Designing a minibinder against a MoaD/ThiS family protein

The target is a MoaD/ThiS family protein from the Burkholderia cepacia complex.

Target sequence: MLIKMPTVIFPRQLRQFTAGNAKHETKTTAFRTILDEIFALYPGLVGPVALPNGEIQPFIGIFVSGRRVSSEDMSTLSIASDAEVAIISAVAGG

Starting binder sequence: MSEEEMKEDIEDIVEILKKMGLEAAEFAVEGGMMYLKIKPGTLEEQREQLKFNILAVEMYYKEGLISKEFYEKQMKKLKKELEEVERKIAAR

Predicted starting complex, target first:
């Protein structure tokens, strides 16, 4: 059986911080932990995407399966195992 | 960053969101600004779309990418729409 885990999608605007990678397959469905995974793997995203304390920058939109995740839900959200998580900056050019 | 690179970044984002089931969603490129024009869903979805667009307009103005006149017009429109959605949510 193929075990699906969520996938984080990095748009072109962020790939300078992810070593050119467009996707990251997660190890968990807990949304906050997913963010911790990508910031540990790609420290360069801290700043462009998040503050050092882990809070998401106000100009960042995070979309899970086509719905924008509110800042209030981020710490408690568990997402579907086949979900796609897109991290989008509202400001072009990073 | 060149206008060509900005357009490519916007087109990439539009394609990503479209694949996620946002076929009614559009990004409008006015004055070099990117924002969502997602067609009606739940009131909560509309609220989040409007909040994102307000953030975009604020940041584009702060970075000098849109004029004061455009900023004021868009912010007035978006805040009025958000107030309407918030009122409908509260009335349920």
């Amino acid at each position: 059986m193929l075990i699906k885990m969520p996938t984080v999608i990095f748009p072109r605007q962020l790939r300078q911080f992810t070593a050119g990678n467009a996707k990251h397959e997660t190890k968990t469905t807990a949304f906050r932990t997913i963010l911790d995974e990508i910031f540990a793997l790609y420290p360069g995203l801290v700043g462009p995407v998040a503050l050092p304390n882990g809070e998401i920058q106000p100009f960042i939109g995070i979309f899970v399966s086509g719905r924008r995740v509110s800042s209030e839900d981020m710490s408690t959200l568990s997402i579907a195992s086949d979900a796609e998580v897109a991290i989008i900056s509202a400001v072009a050019g990073g | 960053m060149s206008e060509e690179e900005m357009k490519e970044d916007i087109e990439d984002i539009v394609e990503i969101l479209k694949k996620m089931g946002l076929e009614a969603a559009e990004f409008a490129v006015e004055g070099g600004m990117m924002y969502l024009k997602i067609k009606p869903g739940t009131l909560e979805e509309q609220r989040e779309q409007l909040k994102f667009n307000i953030l975009a307009v604020e940041m584009y103005y702060k970075e000098g990418l849109i004029s004061k006149e455009f900023y004021e017009k868009q912010m007035k429109k978006l805040k009025k729409e958000l107030e309407e959605v918030e009122r409908k949510i509260a009335a349920r």

All structures and binding effects described here are computed, not measured.

Round 1 applies F27W/E48D to the starting binder and is predicted to stabilize the complex greatly. F27 has no lasting contact, whereas W27, in a shifted pose, lies against target F59, I60, G61, F63, R68 and I88. The shorter D48 gives up a salt bridge to target R68. The broad indole ring probably gains more on this largely nonpolar surface than the bridge is worth. Both edits are kept.

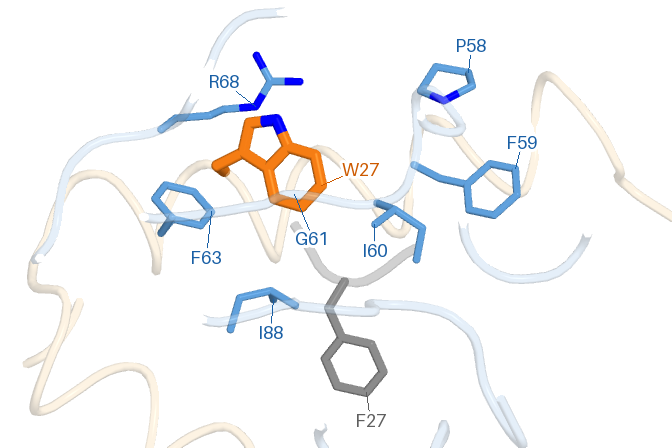
F27W, with the old binder overlaid on the new pose, near target F59, F63 and I88; the old side chain is gray, the new one orange and target residues blue. Throughout, dashed lines are the polar contacts of just the one model drawn; the text follows the consensus of the predictions, so the two can differ.

Round 2 tries E8K/D9A, and predicted affinity is far lower than for the best design so far. Both acids, on the binder's first helix, form salt bridges with target R12. A9 hardly reaches that arginine, and K8 puts a positive charge beside it. Trading attraction for repulsion likely explains the loss, and the pair is discarded.

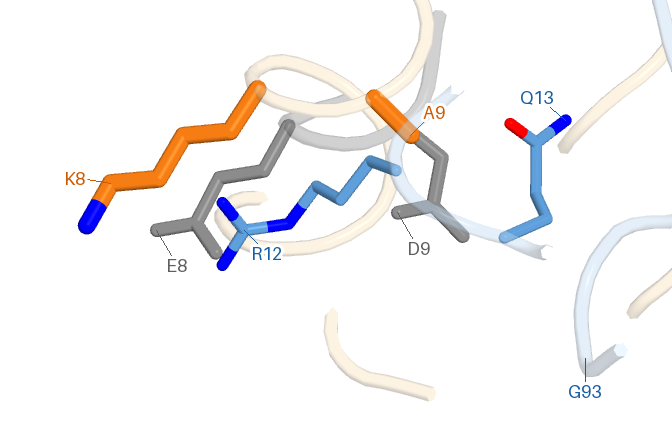
E8K and D9A near target R12 and Q13.

Round 3, E23R/M34I, underperforms badly in silico and is dropped. In the binder's second helix, E23 grazes a target patch that includes R67 and R68, where another arginine may be unwelcome; R23 makes no lasting contact. I34 loses the methionine's contact with target P58, and the binder changes position.

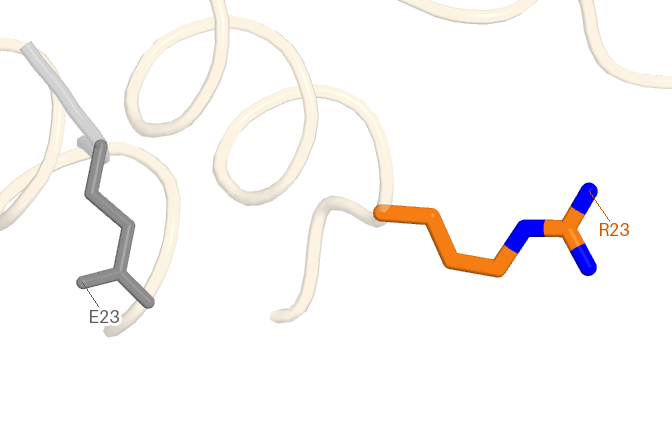
E23R, with the old binder overlaid on the new pose and no target residue near enough to draw.

In round 4, D9G/Q49E is predicted to bind much more weakly and is rejected. Glycine removes the salt bridge to target R12 and may loosen the helix. Q49, in the binder's third helix, hydrogen bonds to the backbone of target A90 and A92, while E49 keeps only the A92 bond. Unlike an amide, a carboxylate cannot donate a hydrogen bond, so either edit could be costly.

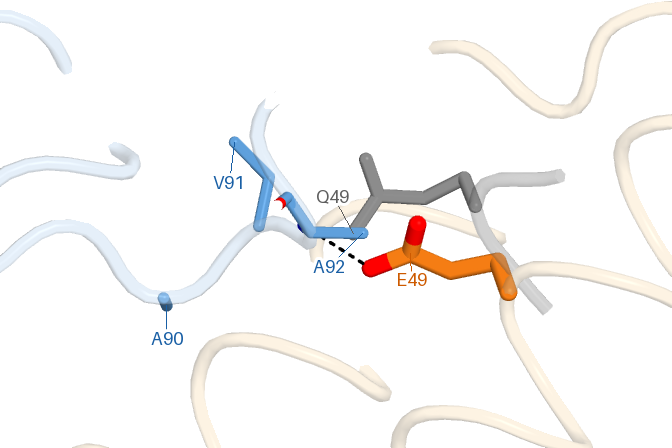
Q49E beside target A90, V91 and A92.

Round 5 makes W27F/V85T, which is predicted to destabilize the complex severely. The phenylalanine holds none of the tryptophan's contacts, and the binder settles differently. Binder position 85 is away from the interface with either side chain, so the result points to W27 as the main gain of round 1, although V85T could affect the fold. Neither edit is kept.

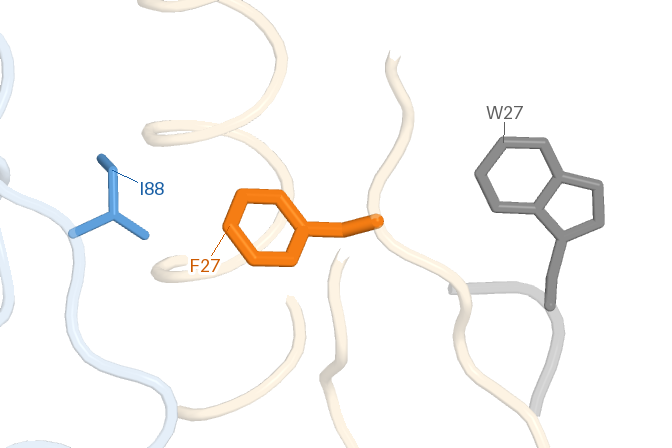
W27F near target I88, with the old binder overlaid on the new pose.

Round 6 tests E8D/Y35I, and predicted affinity falls sharply. D8 keeps the negative charge but seems too short to bridge to target R12. I35 loses the tyrosine's contacts with target F59 and V91, and in the altered pose binder W27 also leaves F59. The pair is set aside.

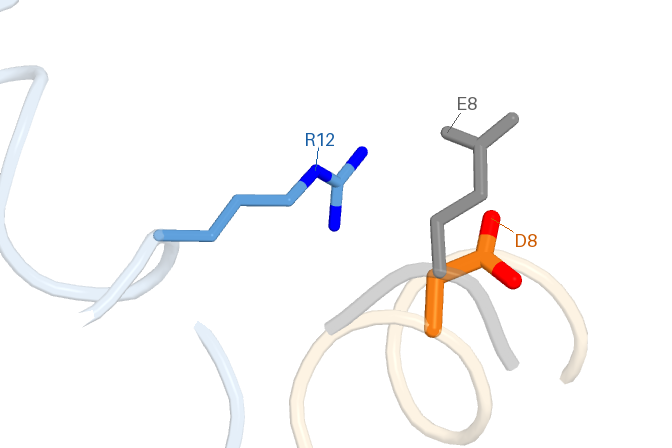
E8D beside target R12.

In round 7, Q49N/N53A is predicted to diminish binding greatly and is discarded. N49 still hydrogen bonds to the backbone of target A92, but loses the A90 bond and the close fit against V91 and A92. A53 gives up only a faint touch on A90. Glutamine's extra reach therefore appears to matter as well as its amide.

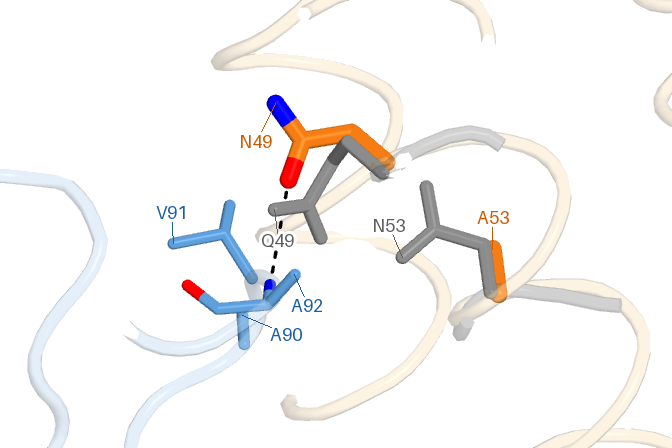
Q49N and N53A near target A90, V91 and A92.

Round 8 introduces K19R/M20Q and outperforms the best design so far in silico. R19 keeps the salt bridge to target E84 and also rests against that residue. Q20 retains the methionine's contacts with target F63, G66 and A86, loses S65, and adds a hydrogen bond to the G66 backbone. An amide plausibly suits this meeting of nonpolar side chains and exposed backbone. Both edits carry forward.

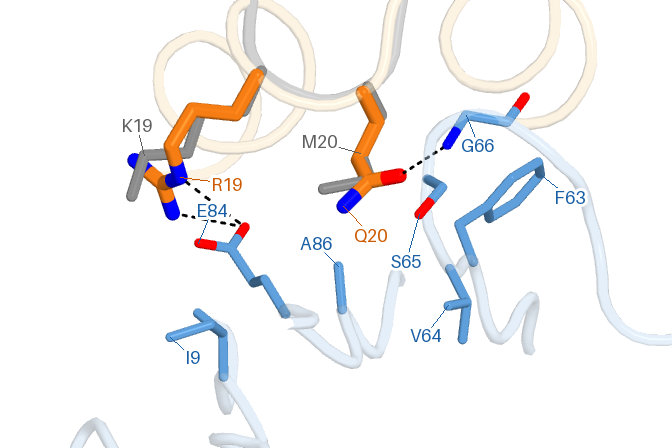
K19R and M20Q near target F63, G66, E84 and A86.

Round 9, I13L/E30L, is predicted to bind more tightly, and both edits are adopted. I13 only skims target Q13, I88 and S89, whereas L13, branching farther from the backbone, fits against target P11. Nearby, binder L17 takes over contact with I88 from I16 and W27. Better nonpolar packing is a likely cause, though an indirect effect of L30, which like E30 has no lasting target contact, cannot be excluded.

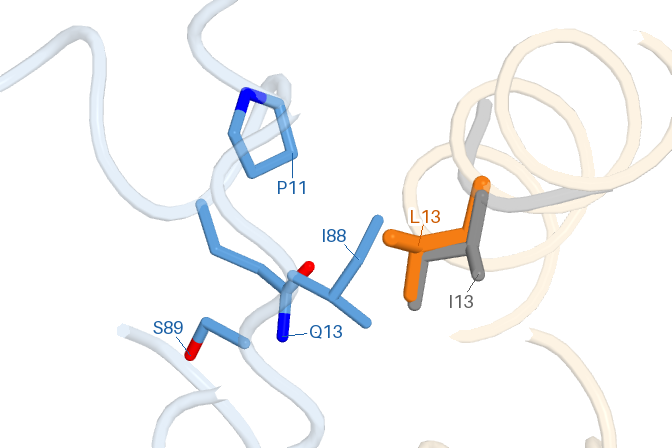
I13L among target P11, Q13, I88 and S89.

With M1E/E23K in round 10, predicted affinity is lower, and the pair is dropped. The binder's M1 lies along target A92 and G93, but E1 just brushes G93. E23 by now contacts target F63, which K23 abandons. Either lost contact could account for the decline.

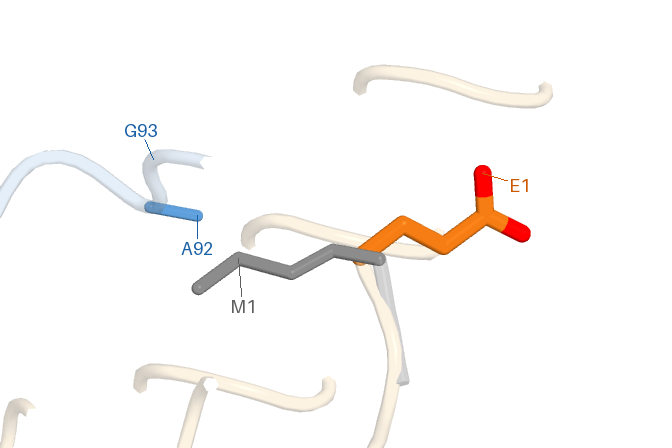
M1E near target A92 and G93.

Round 11 combines D9G/Y35Q and is predicted to destabilize the complex strongly. G9 makes a backbone hydrogen bond to target Q13 but loses the salt bridge to R12. Q35 still touches target F59 and V91, though an amide may suit them less well than an aromatic ring. Both edits are rejected.

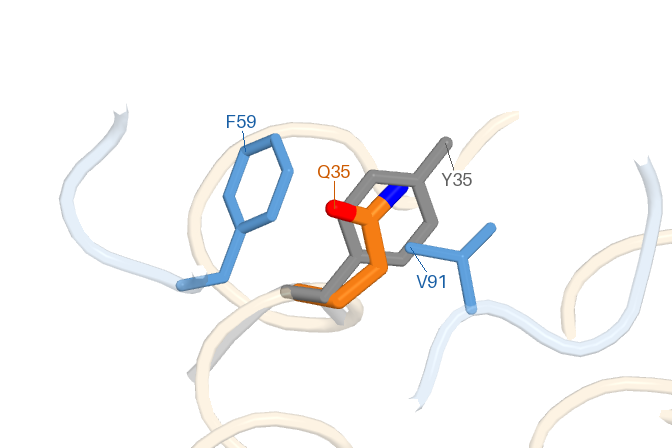
Y35Q beside target F59 and V91.

Round 12, M1F/E23R, underperforms in silico and is not kept. F1 preserves the contacts with target A92 and G93, while R23 loses F63 and binder L13 slips off P11. A positive residue at binder position 23 again accompanies a loss, though it is never tested alone.

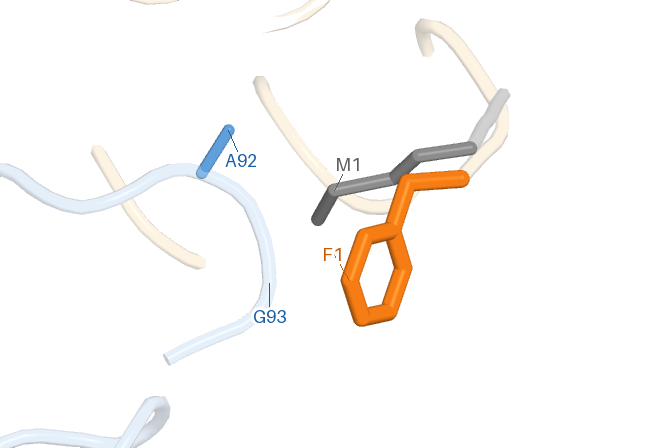
M1F beside target A92 and G93.

In round 13, Q20M/M34E is predicted to diminish binding. Restoring M20 regains target S65 but forfeits the hydrogen bond to G66. The charged E34 loses contact with target P58, whose ring probably prefers a nonpolar neighbor. The binder keeps Q20 and M34.

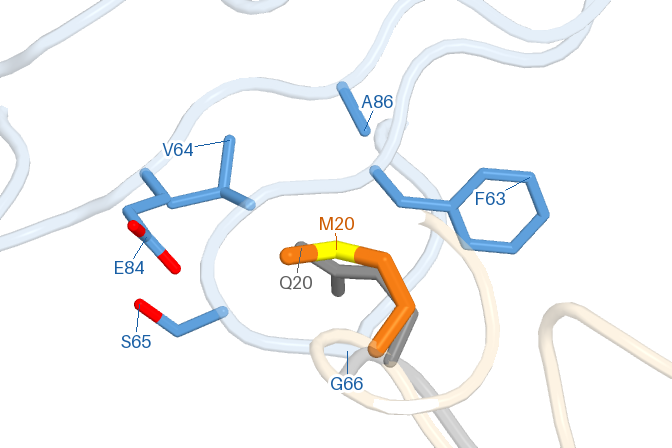
Q20M near target F63, S65, G66 and A86.

Round 14 makes D12S/F52N and leaves predicted affinity about the same. S12 keeps the hydrogen bond to the backbone of target R12 and replaces the salt bridge to R15 with a hydrogen bond. N52 still touches target A92 and swaps nonpolar contact with A90 for a bond to its backbone. These exchanges may roughly balance, and the best design so far stands.

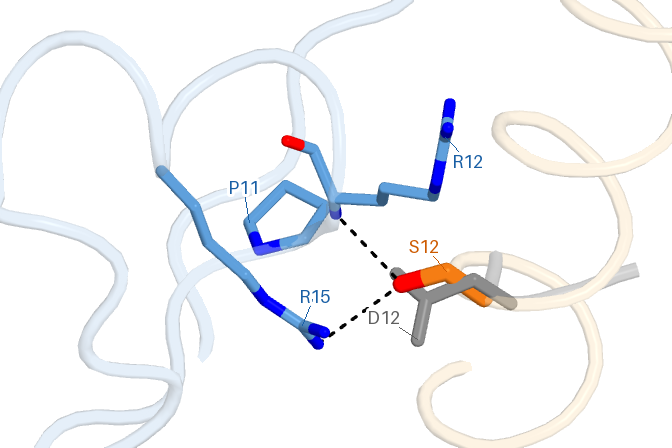
D12S near target P11, R12 and R15.

Round 15, D9N/D48E, also performs about equally in silico and is not adopted. N9 hydrogen bonds to target R12, stays against Q13 and adds a bond to the A92 backbone. Unlike alanine or glycine, it retains a polar side chain for R12, so charge may not be essential here. E48 finds no lasting contact and does not recover its original bridge to target R68.

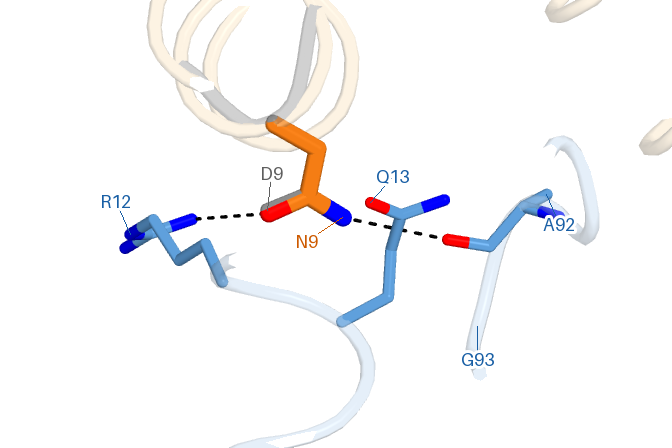
D9N near target R12, Q13 and A92.

In round 16, E5R/Q20F is predicted to bind more weakly and is discarded. E5 only grazes target R12, but R5 brings a like charge close to it. F20 covers more of the target, adding V64, S65 and E84, yet cannot make the hydrogen bond to G66. Repulsion, the missing bond or both may outweigh the wider contact.

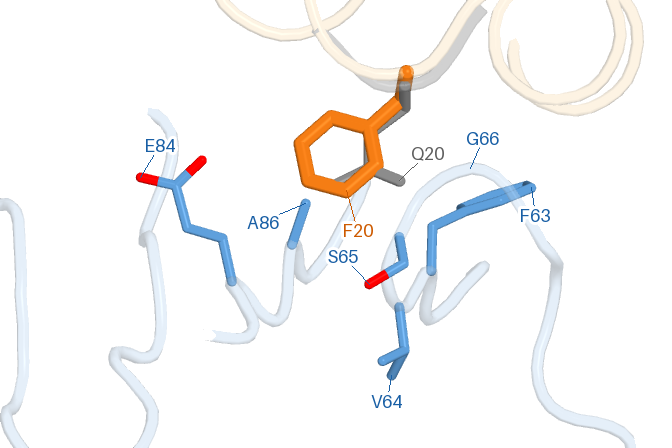
Q20F near target F63, V64, G66 and E84.

The best design overall comes from round 9 and carries I13L/K19R/M20Q/F27W/E30L/E48D. Its modelled interface is confident, and it is predicted to bind far more tightly than the starting binder.

Final binder sequence: MSEEEMKEDIEDLVEILKRQGLEAAEWAVLGGMMYLKIKPGTLEEQRDQLKFNILAVEMYYKEGLISKEFYEKQMKKLKKELEEVERKIAAR

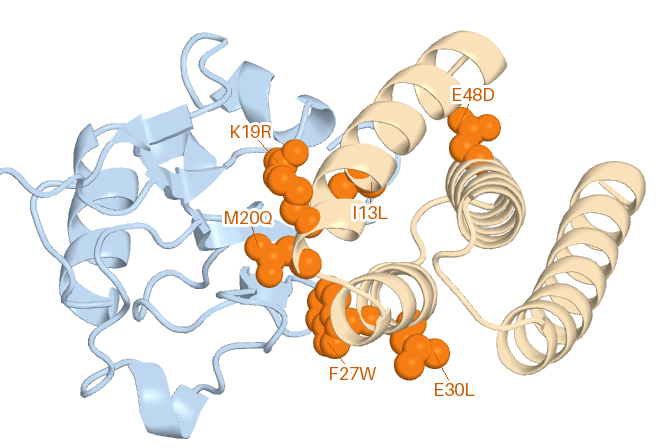
The final complex, with the target pale blue, the binder pale orange and side chains that differ from the start as orange spheres.

Because the edits come in pairs, preferences at single positions are inferences. The predictions most clearly favor tryptophan at binder position 27, spanning target F59 to G61, F63 and R68. Around it they favor nonpolar side chains: L13 and I16 at target P11, L17 at I88, M34 at P58, and the ring of Y35 at F59 and V91. Target R12 is best met by a long acid at position 8 and aspartate or asparagine at 9, and target E84 by arginine at 19. Glutamines at 20 and 49 serve the exposed target backbone at G66 and at A90 and A92. Positions 12, 48 and 52 appear more tolerant.

The predictions argue against positive charge at binder positions 5, 8 and 23, alanine or glycine at 9, shorter side chains at 8, 27 and 49, an acid at 34 or 49, and bulk that costs a backbone hydrogen bond at 20.